Researcher: The target is a halobacterial output domain-containing protein, possibly just one domain of it.

Its sequence: MGEDTQASDGHGSDLTTIHFQRAYDWSATPPSIATVTALGTVTGIDPTELAIELETTLYDHVDPDALDGLVRDQKPEQVTVSFTFDRYRILFEGDELTVRSHDR

The starting 76-residue minibinder: MSEEERMREAYEEAVERVRRKFEELSPEDRERMREEVERKGEEALIASRHFGPGSPAARRQYRELEELEKKLEKLQ

The two are predicted to dock like this:
Amino acid sequence: MGEDTQASDGHGSDLTTIHFQRAYDWSATPPSIATVTALGTVTGIDPTELAIELETTLYDHVDPDALDGLVRDQKPEQVTVSFTFDRYRILFEGDELTVRSHDR
Amino acid sequence: MSEEERMREAYEEAVERVRRKFEELSPEDRERMREEVERKGEEALIASRHFGPGSPAARRQYRELEELEKKLEKLQ
């Protein structure tokens, strides 16, 4: 018997797992770069080898220049950006990047 | 060799040039510059492979790597 696990999450409605969540200074790190490095952390794959190992690139899912413009060049508190990368959901909200996935 | 492959090789070569110049720095300068050199090298390879080496986002990373190379040359 887990402590509060059964009582708090026994509904089956909590279908996402947060794999990564971190605050950034977007003037220092481009959101496009942060996405790839976060996916490297989540997958355990060297970010420079991710495209080969996953057989997909960030560009296949979102325009990196458009992403950077929306998140970095606007006031981050006024913009929320979400998109899917492979089986992950990527969320930019304020200065935070979140990577979620559904594990079934 | 395709143009895209040639362009990716340019990123790899630039990363290698920066690493060599970094290794030639004094111990104090290496300690100070290590994080930036590692980060910019990684970011350039990420950009060339995930954004396309000719894309504006990747070209910005390449320029930043070249600026880092010039910075290291001044420390030598």

What is the site like?

Modeller: All that follows about binding, structures and outcomes alike, is computed rather than measured. The site is mostly helical, with a hydrophobic patch including target I33, V36, P47, L58 and P64, and charged residues such as target D46, D65 and R72. The binder meets it with helices 2 and 3 and their connecting loop. Residues below are the binder's unless marked as the target's.

Researcher: Each trial mutates the best design so far, the parent. The first is E42F/I46L/P56K. E42 lies near target D46, I46 rests on target I33, V36 and P47, and P56 touches target D65. What happens?

Modeller: The variant is a poorer predicted binder. It has no reliable placement on the target, and no single mutation can be blamed.

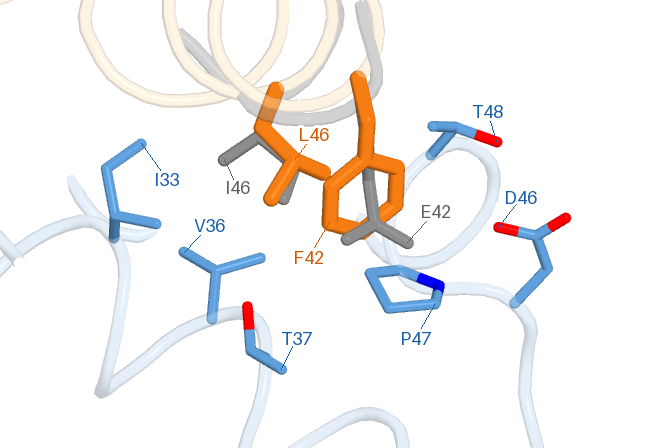
I46L and E42F near target I33, V36, D46 and P47, with old side chains gray, new ones orange and target residues blue. Throughout, dashed lines are the polar contacts of just the one model drawn; only those that persist from model to model count as bonds in the text.

Researcher: And E42N/L45V/I46K/H50Y? L45 touches target T48. H50 sits against target V36, L50 and A51 and hydrogen-bonds to the backbone of target A51, L58 and Y59.

Modeller: It is predicted to bind far more weakly, with no trustworthy pose. Lysine probably suits the hydrophobic patch badly, though its effect isn't isolated.

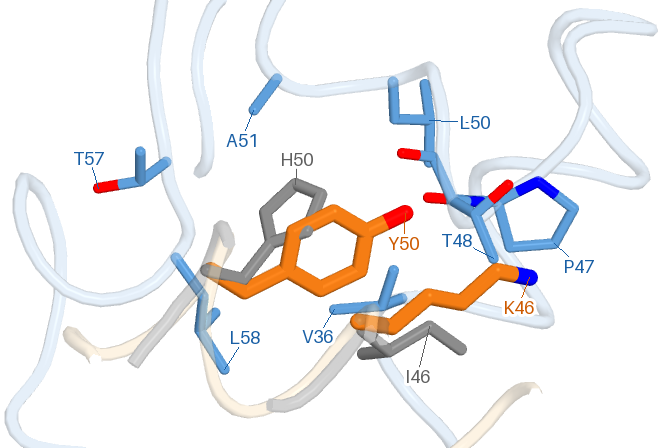
H50Y and I46K, overlaid on the parent's pose, near target V36, P47 and L58.

Researcher: What about H50F/F51L/R60E? F51, in the loop, contacts target S32, I33, L58 and P64. R60, on helix 3, pairs with target D65 but lies near target R72.

Modeller: This is expected to hurt greatly. The placement is uncertain, but phenylalanine cannot make histidine's side-chain hydrogen bonds, and leucine may fill F51's space poorly.

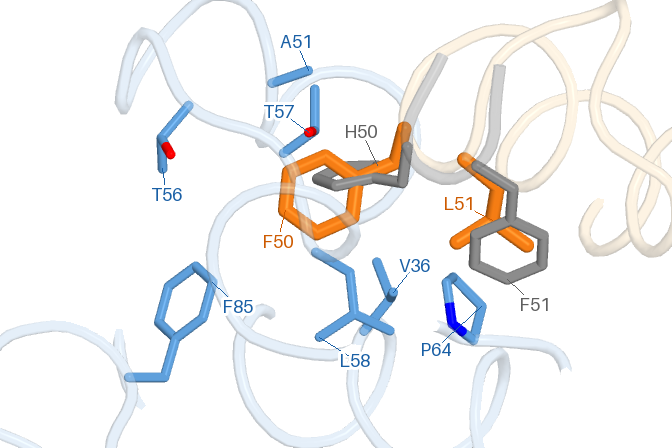
H50F and F51L near target V36, L58 and P64.

Researcher: Next is R32A/M33L/P56R/R60E. R32 and M33, on helix 2, have no stable target contact, while P56 and R60 both meet target D65.

Modeller: This is a better predicted binder and becomes the parent. R56 touches target D65 and makes a backbone hydrogen bond to it, and E60 forms a salt bridge with target R72. Turning repulsion into attraction plausibly helps, although the four mutations share the result.

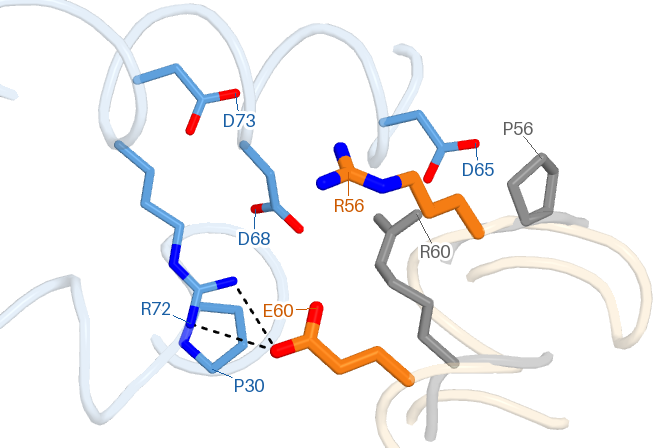
R60E and P56R near target D65, D68 and R72.

Researcher: Then E43I/R49A/E60N? E43 touches target I33, R49 bonds to target E49 and the backbone of target T48, and E60 has its new bridge.

Modeller: A much weaker binder is expected. I43 adds contacts with target T29 and P30, but A49 merely touches target T48, both salt bridges vanish, and L45 and Q61 lose their contacts. The added packing apparently cannot compensate.

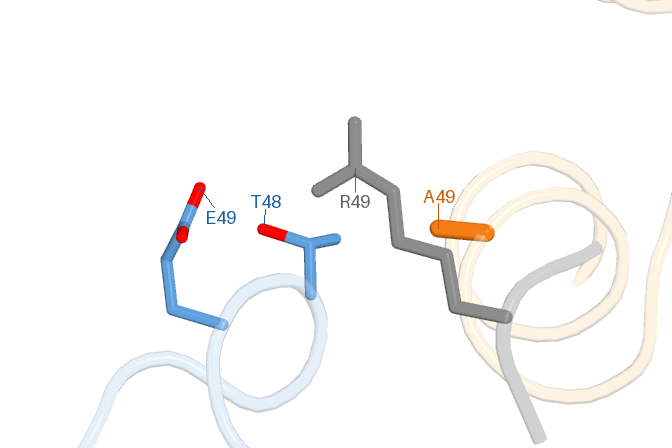
R49A beside target T48 and E49.

Researcher: How about A32R/H50A/R56S/A57Y? A32 has no regular partner, H50 lies in the patch, and R56 and A57 make backbone hydrogen bonds to target D65.

Modeller: It is a far poorer predicted binder, without a dependable pose. Losing the ring at 50 and adding bulk at 57 are both plausible causes.

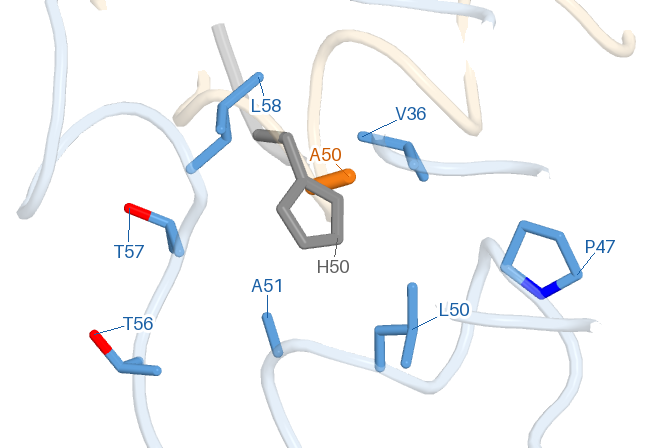
H50A near target V36, A51 and L58.

Researcher: And A57H alone, at that backbone bond to target D65?

Modeller: Predicted binding is much weaker, and the binder's position is unresolved. This spot early in helix 3 may need a small side chain.

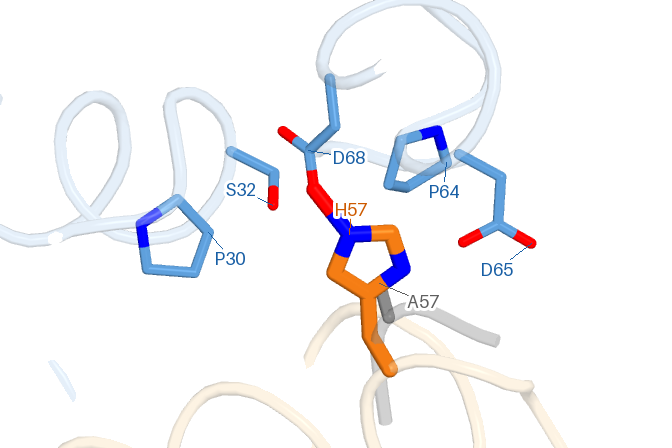
A57H near target P30, D65 and D68.

Researcher: What of E43Y/E60R/Q61A? E43 and Q61 both touch target I33, and E60 pairs with target R72.

Modeller: The combination is expected to hurt badly. Y43 keeps its contact, A61 loses its own, and R60 again puts positive charge near target R72. Repulsion and lost packing may both contribute.

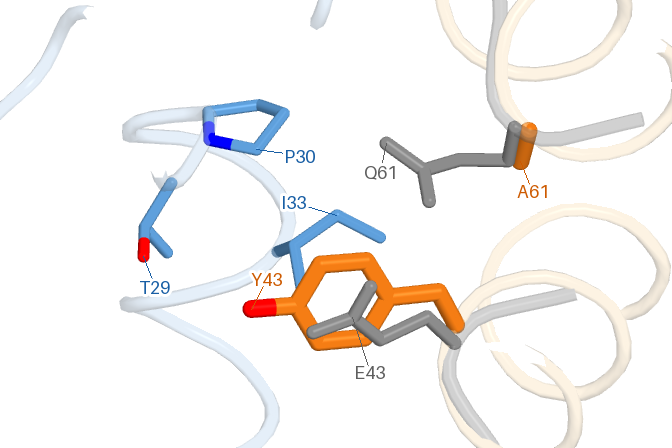
E43Y and Q61A near target T29, P30 and I33.

Researcher: Now M1P/K40R/G52K, at the N-terminus, in helix 2 and in the connecting loop. None of the old residues consistently touches the target.

Modeller: This is predicted to bind far more tightly, and all three carry forward. K52 lies against target Y59, as lysine's long hydrocarbon stem can against an aromatic ring. Only this mutation gains a contact, making it the likeliest contributor, though it isn't isolated.

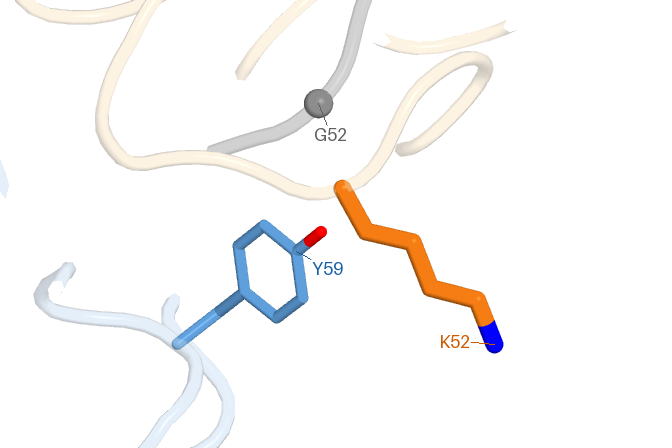
G52K beside target Y59.

Researcher: Next, A32R/R39G/R56S/Q61A. A32 has no partner, R39 grazes target A28, R56 now also forms a salt bridge with target D73, and Q61 touches target I33.

Modeller: That gives a much poorer predicted binder. S56 retains the backbone bond, but the bridge and the contact at 61 disappear. Glycine might also loosen helix 2.

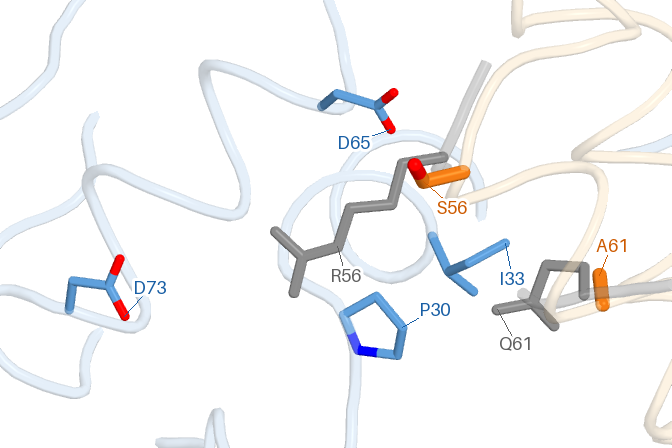
R56S and Q61A near target I33, D65 and D73.

Researcher: What does H50W do? In this parent, H50 contacts target V36, A51, T57 and L58 and bonds to the backbone of target L58 and Y59.

Modeller: Predicted binding is essentially unchanged, so the parent stays. W50 also reaches target L50 and F85 and bonds to the backbone of target P47, L58 and Y59, while R49 gains contact with target T48. A ring with an NH donor seems acceptable here, but the extra contacts bring no evident gain.

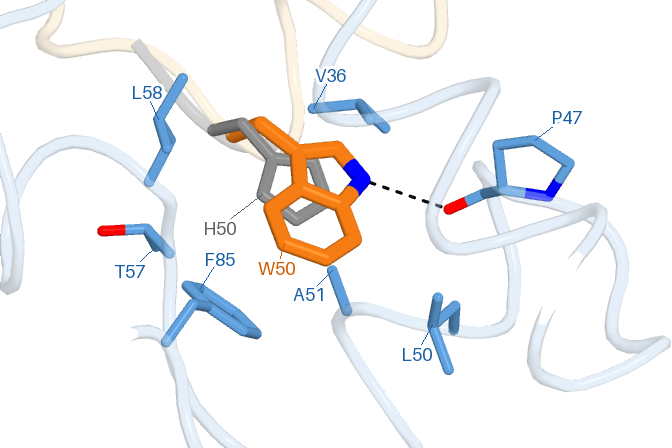
H50W among target V36, P47, L58 and F85.

Researcher: And A57R, where alanine has its backbone bond to target D65?

Modeller: It is expected to be a far weaker binder. R57 keeps that bond, touches target P30 and pairs with target D68, but approaches target R72. E60's bridge and Q61's packing are lost, suggesting that bulk here displaces helix 3.

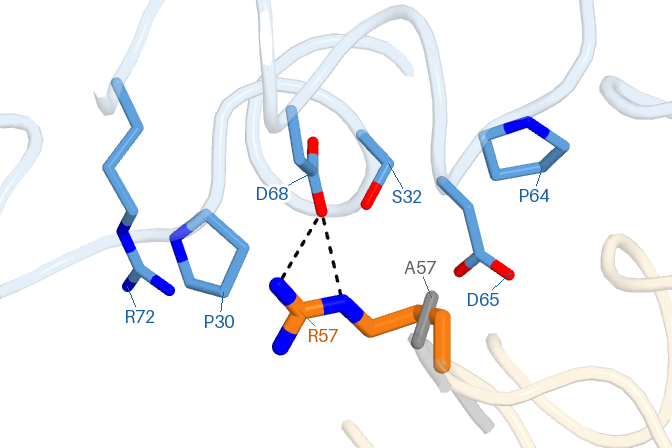
A57R near target P30, D65, D68 and R72.

Researcher: Then E42I/E43Y/Q61A? E42 sits by the like-charged target D46, and the other two touch target I33.

Modeller: It is predicted to bind more weakly. I42 trades the repulsion for contact with target T48, and Y43 still meets target I33. Losing Q61's contact may outweigh any benefit.

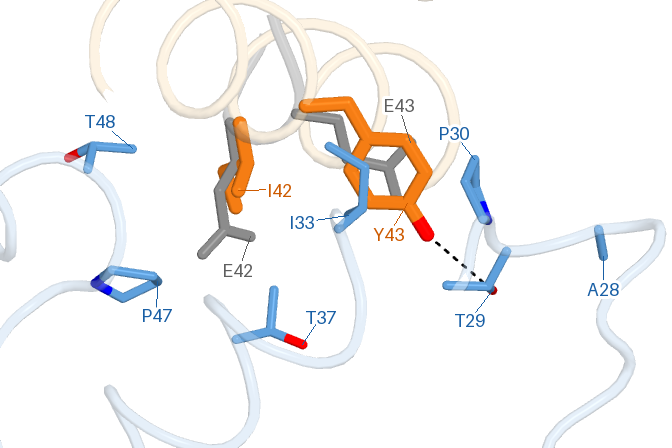
E42I and E43Y near target I33 and T48.

Researcher: What about R39W, on helix 2, where arginine only brushes target A28?

Modeller: This is expected to hurt. Tryptophan finds no lasting contact, though so small a loss hardly explains the result.

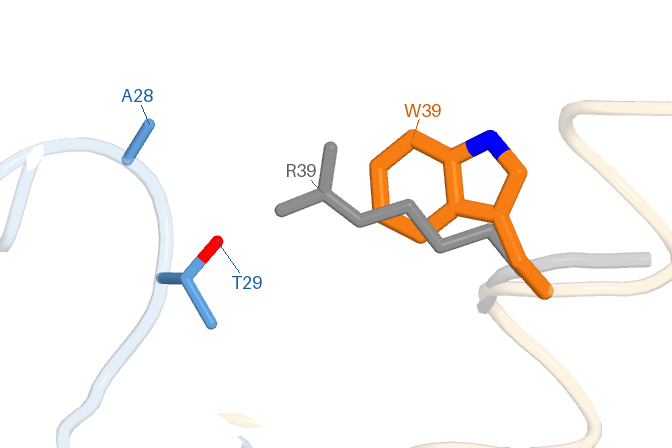
R39W near target A28 and T29.

Researcher: And R39Y, replacing that same glancing contact?

Modeller: It too is a poorer predicted binder. Tyrosine just reaches target T29. Perhaps this edge suits a flexible, charged side chain more than a ring.

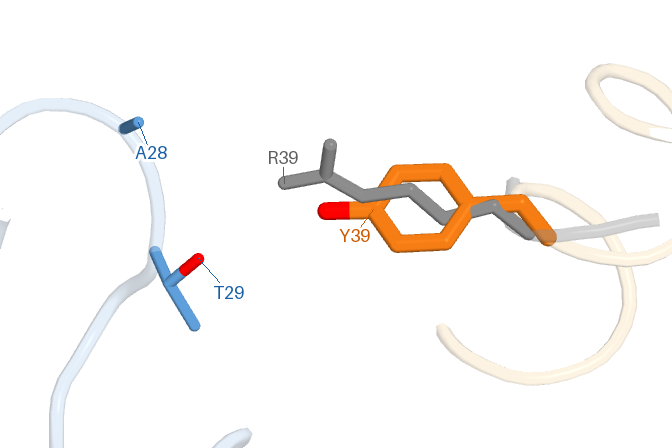
R39Y near target A28 and T29.

Researcher: How does R39W/E43R/A57M/Q61R fare? The old residues meet target A28, I33, D65 and I33, respectively.

Modeller: Much weaker binding is predicted. W39 and R43 keep similar contacts, and M57 lies against target P30, D65 and D68, but R61 only skims target P30 and E60's bridge breaks. That again fits crowding at 57, without proving it.

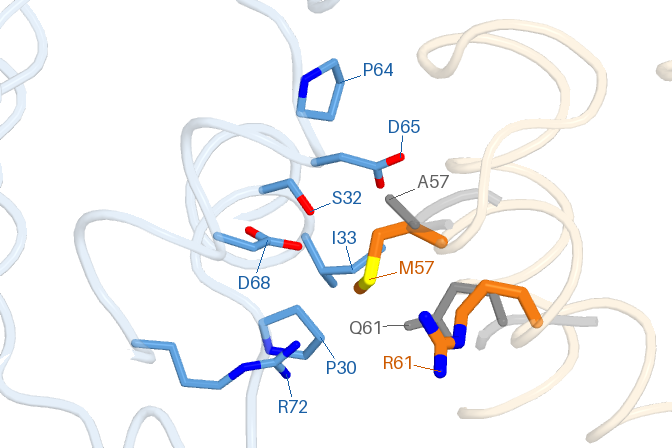
A57M and Q61R near target P30, I33, D65 and D68.

Researcher: What about E64R? E64, on helix 3, has no stable target contact.

Modeller: It is expected to be a stronger binder and becomes the parent. R64 hydrogen-bonds to the backbone of target S27 and A28, and R39 gains a bond to target T29. Arginine's reach and hydrogen-bond donors probably outweigh its closeness to target R72.

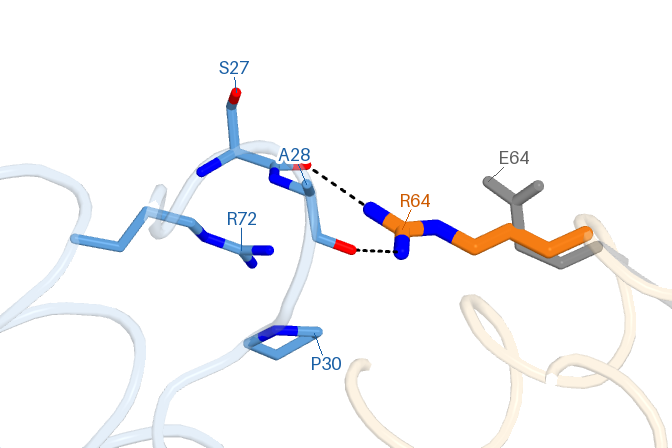
E64R near target S27, A28 and R72.

Researcher: And I46L/H50S/R56H? I46 and H50 sit in the hydrophobic patch, and R56 has its backbone bond to target D65.

Modeller: The variant is predicted to bind far more weakly. L46 and H56 preserve their positions' contacts, but S50 loses the hydrogen bonds and scarcely reaches its neighbours, making it the main suspect.

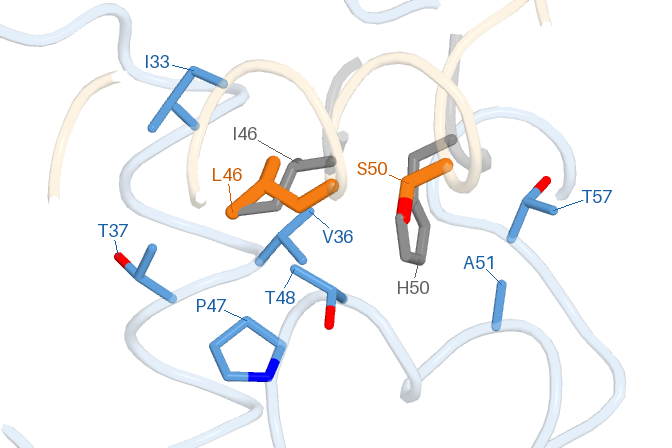
H50S and I46L near target I33, V36, P47 and A51.

Researcher: Which design is best overall?

Modeller: The one carrying M1P/R32A/M33L/K40R/G52K/P56R/R60E/E64R. It is a far better predicted binder than the start, with a confidently modelled interface.

Its sequence: PSEEERMREAYEEAVERVRRKFEELSPEDREALREEVERRGEEALIASRHFKPGSRAAREQYRRLEELEKKLEKLQ

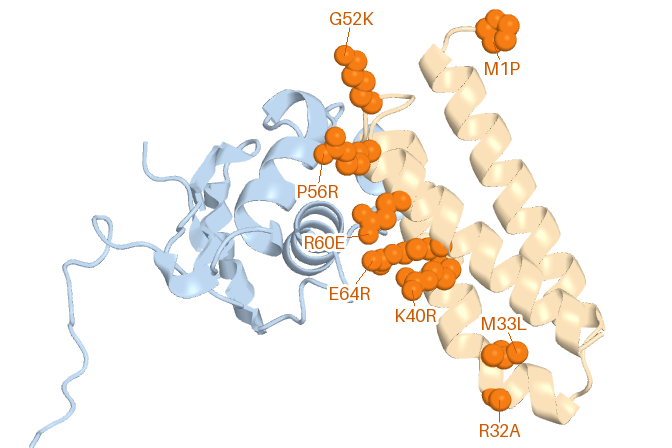
The final complex, with the target pale blue, the binder pale orange and side chains that differ from the start as orange spheres.

Researcher: So what does this target want from a binder?

Modeller: The predictions favor hydrophobic I46 and F51 on the central patch, with a hydrogen-bonding ring, histidine or tryptophan, at 50. They favor backbone bonds from 56 and 57 to target D65, a small alanine at 57, and arginines at 39 and 64 reaching the target's S27 to T29 loop. K52 against target Y59, E60 opposite target R72 and Q61 against target I33 also look useful, though that evidence comes from combined mutations.

They disfavor bulk at 57, aromatic rings at 39 and, less certainly, small residues at 50, charge at 46 or positive charge at 60. New contacts seem to count for little when they cost the existing ones.